Scientist: How does the starting minibinder sit on its target, mitochondrial peptide deformylase from a jawed vertebrate?

Target: MARLWGALSLWPLWAAVPWGGAAAVGVRACSSTAAPDGVEGPALRRSYWRHLRRLVLGPPEPPFSHVCQVGDPVLRGVAAPVERAQLGGPELQRLTQRLVQVMRRRRCVGLSAPQLGVPRQVLALELPEALCRECPPRQRALRQMEPFPLRVFVNPSLRVLDSRLVTFPEGCESVAGFLACVPRFQAVQISGLDPNGEQVVWQASGWAARIIQHEMDHLQGCLFIDKMDSRTFTNVYWMKVND

Starting binder: MRRRHFRYSPAKMDALDLAIEVQNEAEARGLDDIADDMMRLWTVVMRRDMSDSDARRLARRLRRLLRRVRRLR

Modelled complex:
Amino acid sequence: MARLWGALSLWPLWAAVPWGGAAAVGVRACSSTAAPDGVEGPALRRSYWRHLRRLVLGPPEPPFSHVCQVGDPVLRGVAAPVERAQLGGPELQRLTQRLVQVMRRRRCVGLSAPQLGVPRQVLALELPEALCRECPPRQRALRQMEPFPLRVFVNPSLRVLDSRLVTFPEGCESVAGFLACVPRFQAVQISGLDPNGEQVVWQASGWAARIIQHEMDHLQGCLFIDKMDSRTFTNVYWMKVND
Amino acid sequence: MRRRHFRYSPAKMDALDLAIEVQNEAEARGLDDIADDMMRLWTVVMRRDMSDSDARRLARRLRRLLRRVRRLR
Repeated sequence: MARLWGALSLWPLWAAVPWGGAAAVGVRACSSTAAPDGVEGPALRRSYWRHLRRLVLGPPEPPFSHVCQVGDPVLRGVAAPVERAQLGGPELQRLTQRLVQVMRRRRCVGLSAPQLGVPRQVLALELPEALCRECPPRQRALRQMEPFPLRVFVNPSLRVLDSRLVTFPEGCESVAGFLACVPRFQAVQISGLDPNGEQVVWQASGWAARIIQHEMDHLQGCLFIDKMDSRTFTNVYWMKVND
Repeated sequence: MRRRHFRYSPAKMDALDLAIEVQNEAEARGLDDIADDMMRLWTVVMRRDMSDSDARRLARRLRRLLRRVRRLR
């Protein structure tokens, strides 16, 4: 190991940085999914009414209008392919519409069917220009972040085009309030079907490739916490918890 | 009603991104000790209230380190 590291030691910088004194600063640093929602305490009376509704109407059915959270078994199963007979059909159309609706409402850039309680190989990806511009230009350039229109893949497969690993922080709507640094391949190809059964292929690099790999992992029952540098795992609201 | 978004200062975000950049360059060159130290540094900075002047000072040091790492191939 070269003495270059010793000469440029960062140890004094770490010692000079205060350990305490937290500013209430959340990071919306252009991760694939930021969790903008704060912690909400449920109203006890509303929880009671939800319980009664379940007894009368039965449990809610997937696809949910909410995002399933880590601990839910559906996030850890391997998603089954969509059957050929369902392509272009009303069930797949409803799932696709719900995926897009929830993704846009949550302002996230990717969402998978297991996250809505449906263990099928369907995912949606979108990076609108408006969301992209929320990231400062320098940070966008560093991440190779460019906008792309809505894309939906059914029964997708992934091929690595550039196996260099690049590390950035990621968040997930299913691990709300947390982020961690995750290495991803620099470039990938995703191929599959659109909701109508037509073949689609997309070769992506940089941030788009990162989003694709994140969503493909969901279909295999993998979460970013399986691949993260565990030291970097952080609740982005930790200061507010201590208020 | 929309919740207030919290974000780190631009100076702190610059330092965080520079640490990531140094880590990625060091990793590509097999400089594992530097890459590991950058992840530790990122984590400390992420979890600390840091003044803009301290963040800018850190960013300047990271830019120098980045240039040296890049010259090692």

Colleague: It has an N-terminal loop and three helices. Helix 1 lies along target L142 and F168, pairing acidic side chains with target R138 and R143. Helix 2 sets W42 against target P169, L179, C181 and T232, while helix 3 meets the target's N-terminal segment. All structures and binding outcomes here are computed, not measured.

Scientist: What do Y8W, R40D and R48S do together?

Colleague: They give a predicted gain and become the running best. In helix 2, D40 replaces a like-charge encounter with target R231 with a salt bridge, a plausible benefit. However, the pose shifts, and loop residues W8 and S48 only graze new partners, so credit is uncertain.

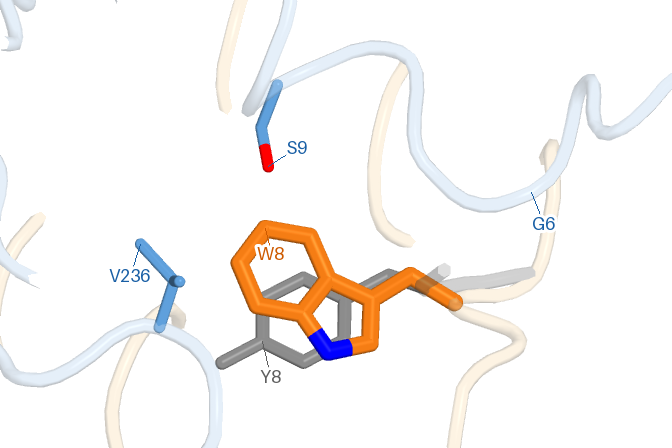
Y8W near target G6, S9 and V236, with the old side chain gray, the new orange and target residues blue. Throughout, dashed lines are the polar contacts of just the one model drawn; the text goes by what most predictions agree on, which may be fewer bonds.

Scientist: And D40Y with T43R?

Colleague: That mutant scores far below the running best, with no reliable placement. It removes the acid paired with target R231 and puts a positive charge nearby, which may cause repulsion.

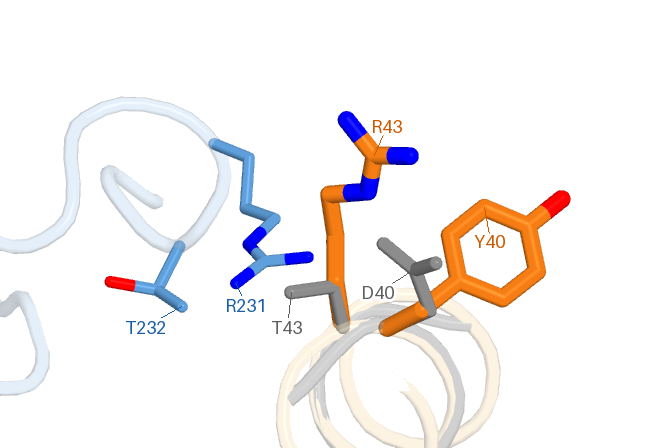
D40Y and T43R on the earlier pose, with target R231 and T232.

Scientist: What about F6H, L18I and N24S?

Colleague: They are strongly disfavored by the calculation, and the pose becomes uncertain. Binder F6 had rested against target Y237 and K240, L18 had brushed R138, and N24 had hydrogen-bonded to the T167 backbone. Serine may be too short for that bond, but no substitution is isolated.

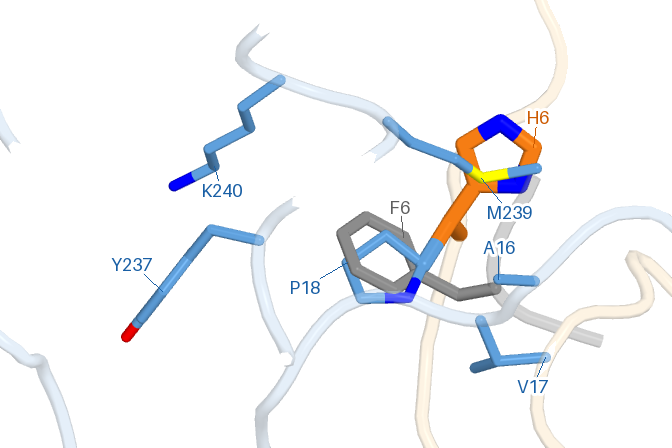
F6H with target residues including Y237, M239 and K240.

Scientist: How do H5N, D17K and M46F fare?

Colleague: They bring a large predicted loss, again without a dependable pose. Lysine reverses the charge that paired binder D17 with target R143, and rigid phenylalanine may not fit where M46 met target L179 and T234. Binder H5 had little contact to lose.

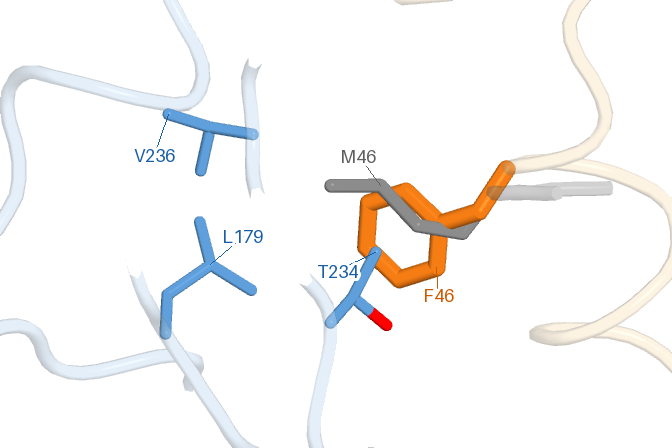
M46F on the earlier pose, with target L179, T234 and V236.

Scientist: What happens with Q23H and D49N?

Colleague: This mutant ranks higher and is carried forward. In helix 1, Q23 only skimmed target T167, whereas H23 lies against it and forms a hydrogen bond, which may explain the gain. Loop residue N49 keeps the contact with target M239.

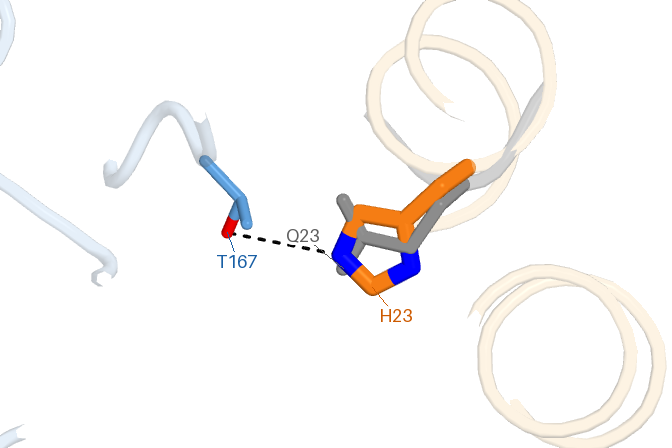
Q23H beside target T167.

Scientist: And R3A alone?

Colleague: It is favored by the calculation and becomes the running best. Binder R3 lay against target D243; A3 instead makes a backbone hydrogen bond with target R107. The pose shifts, and binder M1 gains backbone bonds to target V109 and G110. Removing a long, positive side chain apparently lets the N-terminus settle there.

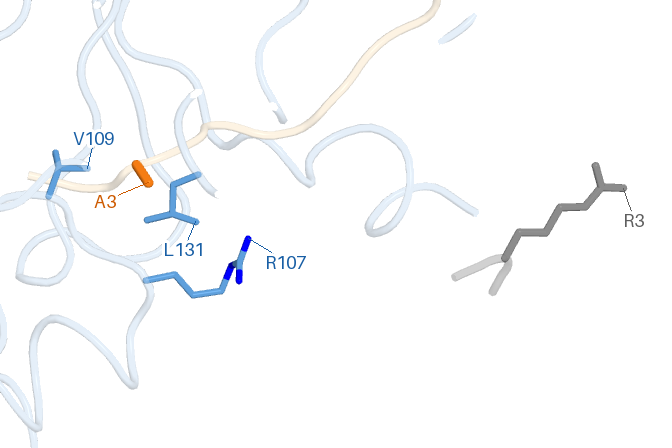
R3A with target R107, V109 and L131, the old binder overlaid on the new pose.

Scientist: What does R47Y do?

Colleague: It scores below the running best. In helix 2, R47 hydrogen-bonds to the backbone of target R231 and F233. Tyrosine keeps the F233 bond and leans on T234 as the pose shifts. Arginine's flexible, multi-donor side chain may suit this backbone better, although binder T43 picks up the R231 bond.

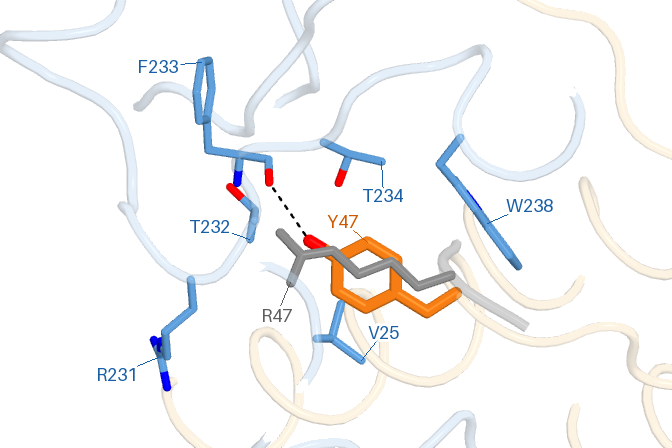
R47Y with target residues including R231, F233 and T234.

Scientist: What about H5D, F6G and M46A?

Colleague: They rank about level, so the running best stays. Binder positions 5 and 6 let go of target L179, V236 and Y237, and A46 loses target T234. Binder W8 now reaches L179, perhaps compensating.

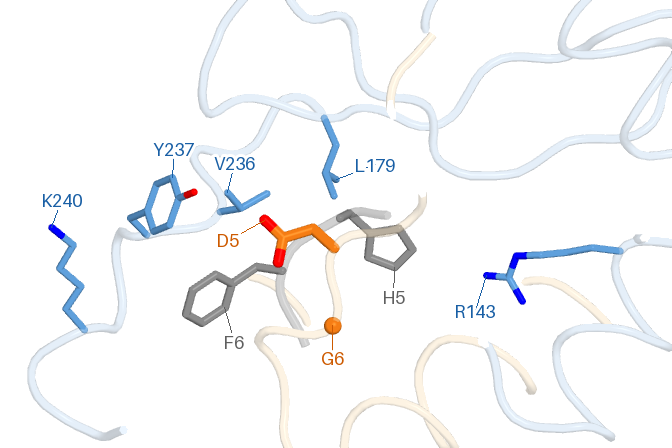
H5D and F6G with target R143, L179, V236, Y237 and K240.

Scientist: And H5D and F6G with M13Q?

Colleague: That combination is computed to be favorable and is kept. Here D5 forms a salt bridge with target R143, taking over from binder D17, and sits against target P169 and L179. Binder M46 regains L179, G6 has no stable contact, and Q13 remains peripheral. Either retaining M46 or adding Q13 could explain the difference from the previous mutant.

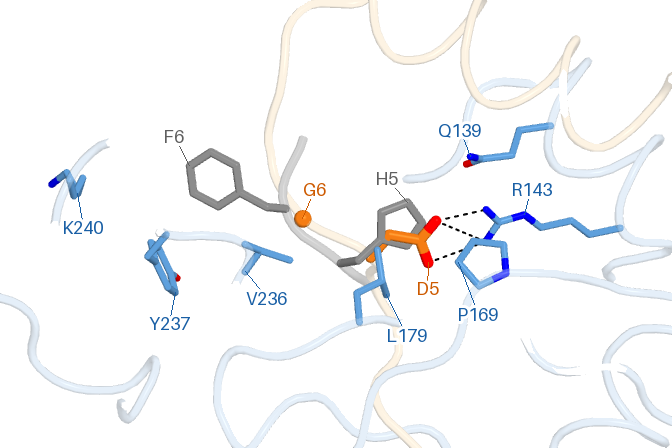
H5D and F6G with target residues including R143, P169 and L179.

Scientist: How about R4Q, L18W and R47P?

Colleague: The mutant ranks far lower. Binder Q4 gains a hydrogen bond to target E134 and W18 stays against R138, but P47 loses the bonds to target R231, F233 and T234. Proline may also distort helix 2, as the pose shifts and neighboring contacts disappear.

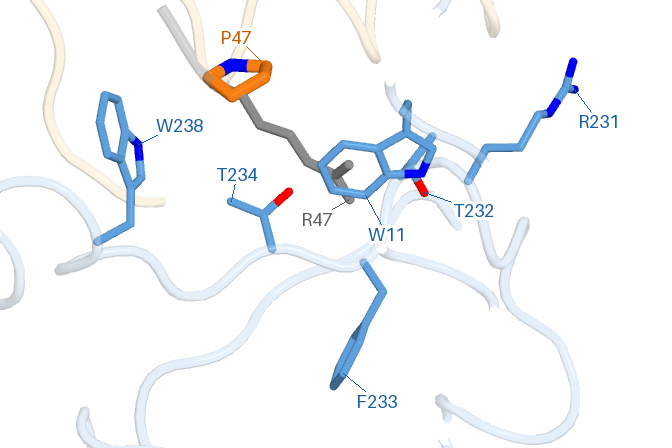
R47P with target residues including R231, F233, T234 and W238.

Scientist: What comes of R2K, R4Q and E21M?

Colleague: A predicted loss. Binder K2 preserves the salt bridge with target E173, and position 4 still only grazes E134. M21 keeps contact with target L142 but cannot pair with R138 as glutamate did, a possible cause.

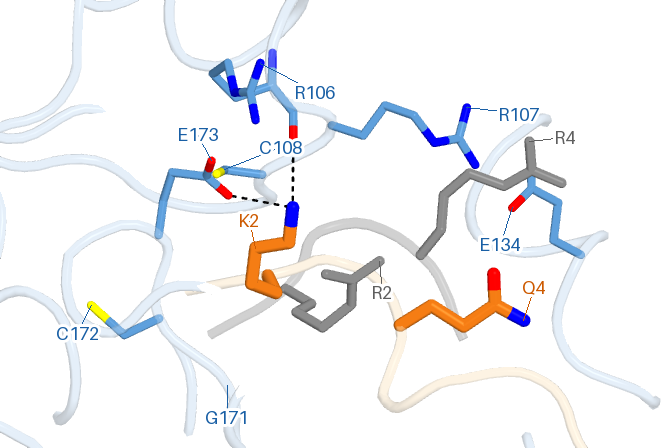
R2K and R4Q with target residues including R106, E134, G171 and E173.

Scientist: And I20N, D36E and R47E?

Colleague: The calculation shows essentially no change, and they are not kept. Binder N20 still meets target F168, while E36 keeps the R231 salt bridge and adds a backbone bond. E47 loses arginine's hydrogen bonds, so those seem dispensable here, perhaps offset by binder M39 reaching target D229 and T232.

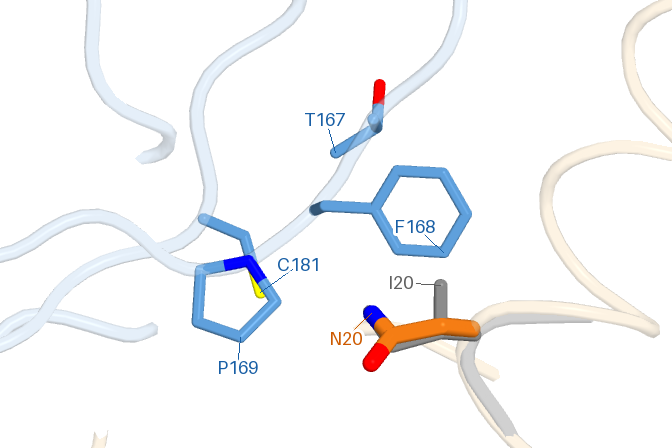
I20N with target T167, F168, P169 and C181, the old binder overlaid on the new pose.

Scientist: What about D14W alone?

Colleague: It scores about the same, leaving the running best in place. Binder position 14 trades a salt bridge with target R138 for contact through its ring. Aromatic rings can lie well against arginine, which may make the exchange even.

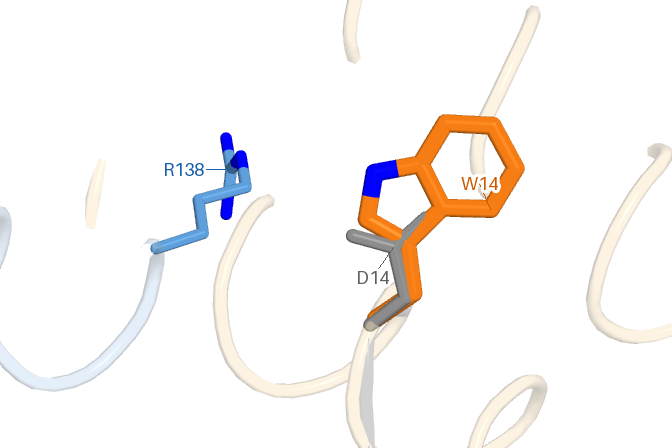
D14W beside target R138, the old binder overlaid on the new pose.

Scientist: How do A3G, D5Q and E21I compare?

Colleague: They are computed to be unfavorable. Binder G3 retains the backbone bond to target R107, but Q5 leaves R143 for E170 and G171, and I21 loses the R138 salt bridge. Removing these acids may be the cost, although binder D17 pairs with R143 again in the shifted pose.

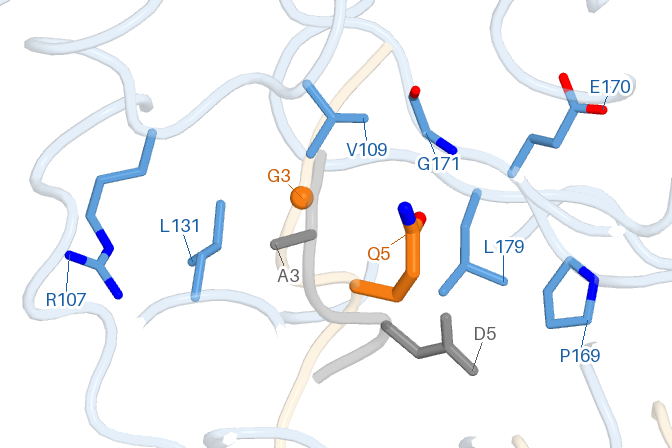
D5Q and A3G with target residues including R107, E170 and G171, the old binder overlaid on the new pose.

Scientist: And R2Q with Q13L?

Colleague: That mutant ranks lower. Binder Q2 hydrogen-bonds to target E173 where arginine made a salt bridge, while L13 sits closer against target Q139. Binder D5 also loses R143 to D17. Lost charge pairing at position 2 is a plausible reason.

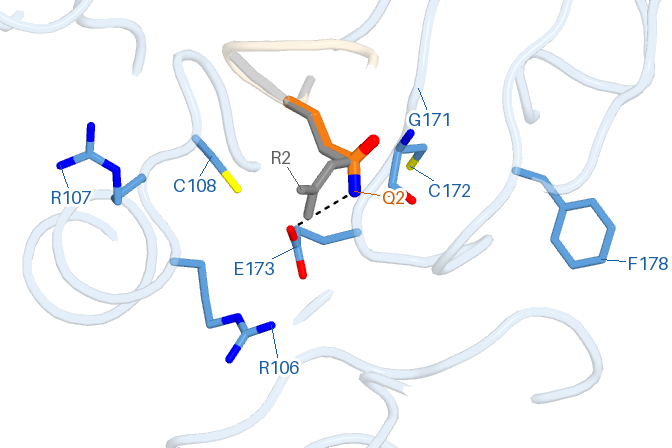
R2Q with target residues including G171, C172 and E173.

Scientist: What do M1K and E21V do?

Colleague: They produce a large predicted loss. Binder M1 nestled among target V109, W207, I211 and H214; K1 finds no lasting contact, and R2 slips from target G171 and C172. V21 also gives up the R138 salt bridge. Other mutants lacking E21 fall less far, suggesting that lysine suits this largely nonpolar pocket poorly.

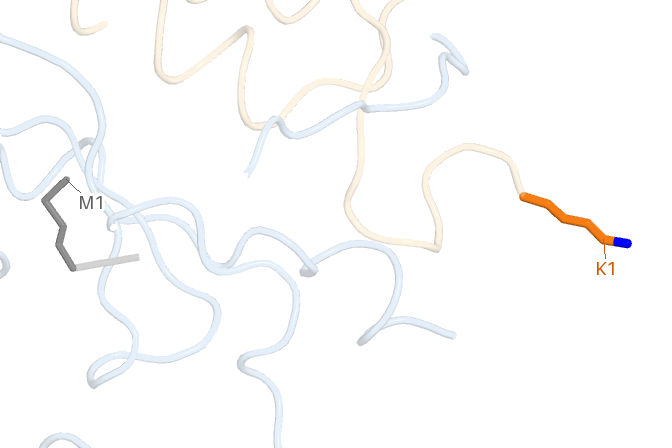
M1K, with the old binder overlaid on the new pose and no target residue close enough to draw.

Scientist: What about A3D, L18F and R47Y?

Colleague: They score far below the running best. Binder D3 loses the backbone bond to target R107, and the pose shifts, with D5 leaving target R143 and P169. F18 stays against target R138, while Y47 again lacks the R231 bond. Tyrosine alone cost less earlier, so a disturbed N-terminus may add to the loss.

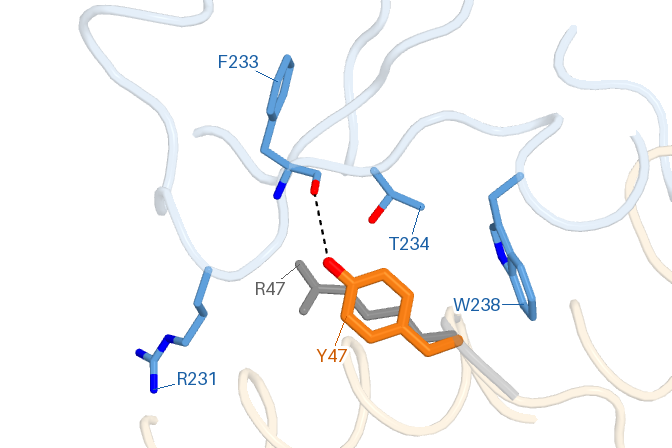
R47Y with target R231, F233, T234 and W238, the old binder overlaid on the new pose.

Scientist: Which design is best overall?

Colleague: The one carrying R3A, H5D, F6G, Y8W, M13Q, Q23H, R40D, R48S and D49N. It ranks far above the start, with a confidently predicted interface.

Final binder: MRARDGRWSPAKQDALDLAIEVHNEAEARGLDDIADDMMDLWTVVMRSNMSDSDARRLARRLRRLLRRVRRLR

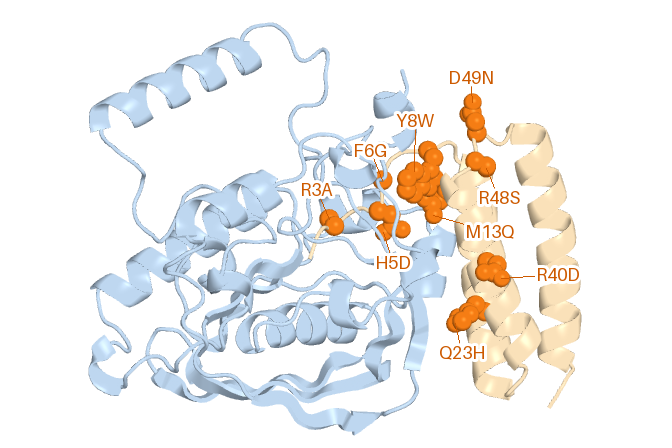
The final complex, with the target pale blue, the binder pale orange and changed side chains as orange spheres.

Scientist: So what does this target want from a binder?

Colleague: The predictions favor an N-terminus held by backbone bonds, with methionine at binder position 1 in the nonpolar pocket, a positive residue at 2 facing target E173, and a small, neutral one at 3. They favor acids at binder positions 5 and 21 for target R143 and R138, and at 36 and 40 for target R231, though position 14 accepts tryptophan.

Binder H23 and N24 supply polar contacts at target T167. W42, which is never varied, and M46 cover the nonpolar patch around target L179. At binder position 47, arginine is preferred to tyrosine.

The patterns to avoid are charge at binder positions 1 and 3, positive residues facing the target's arginines, nonpolar replacements for E21 and proline in helix 2. Most of these inferences come from combined substitutions, so individual effects remain uncertain.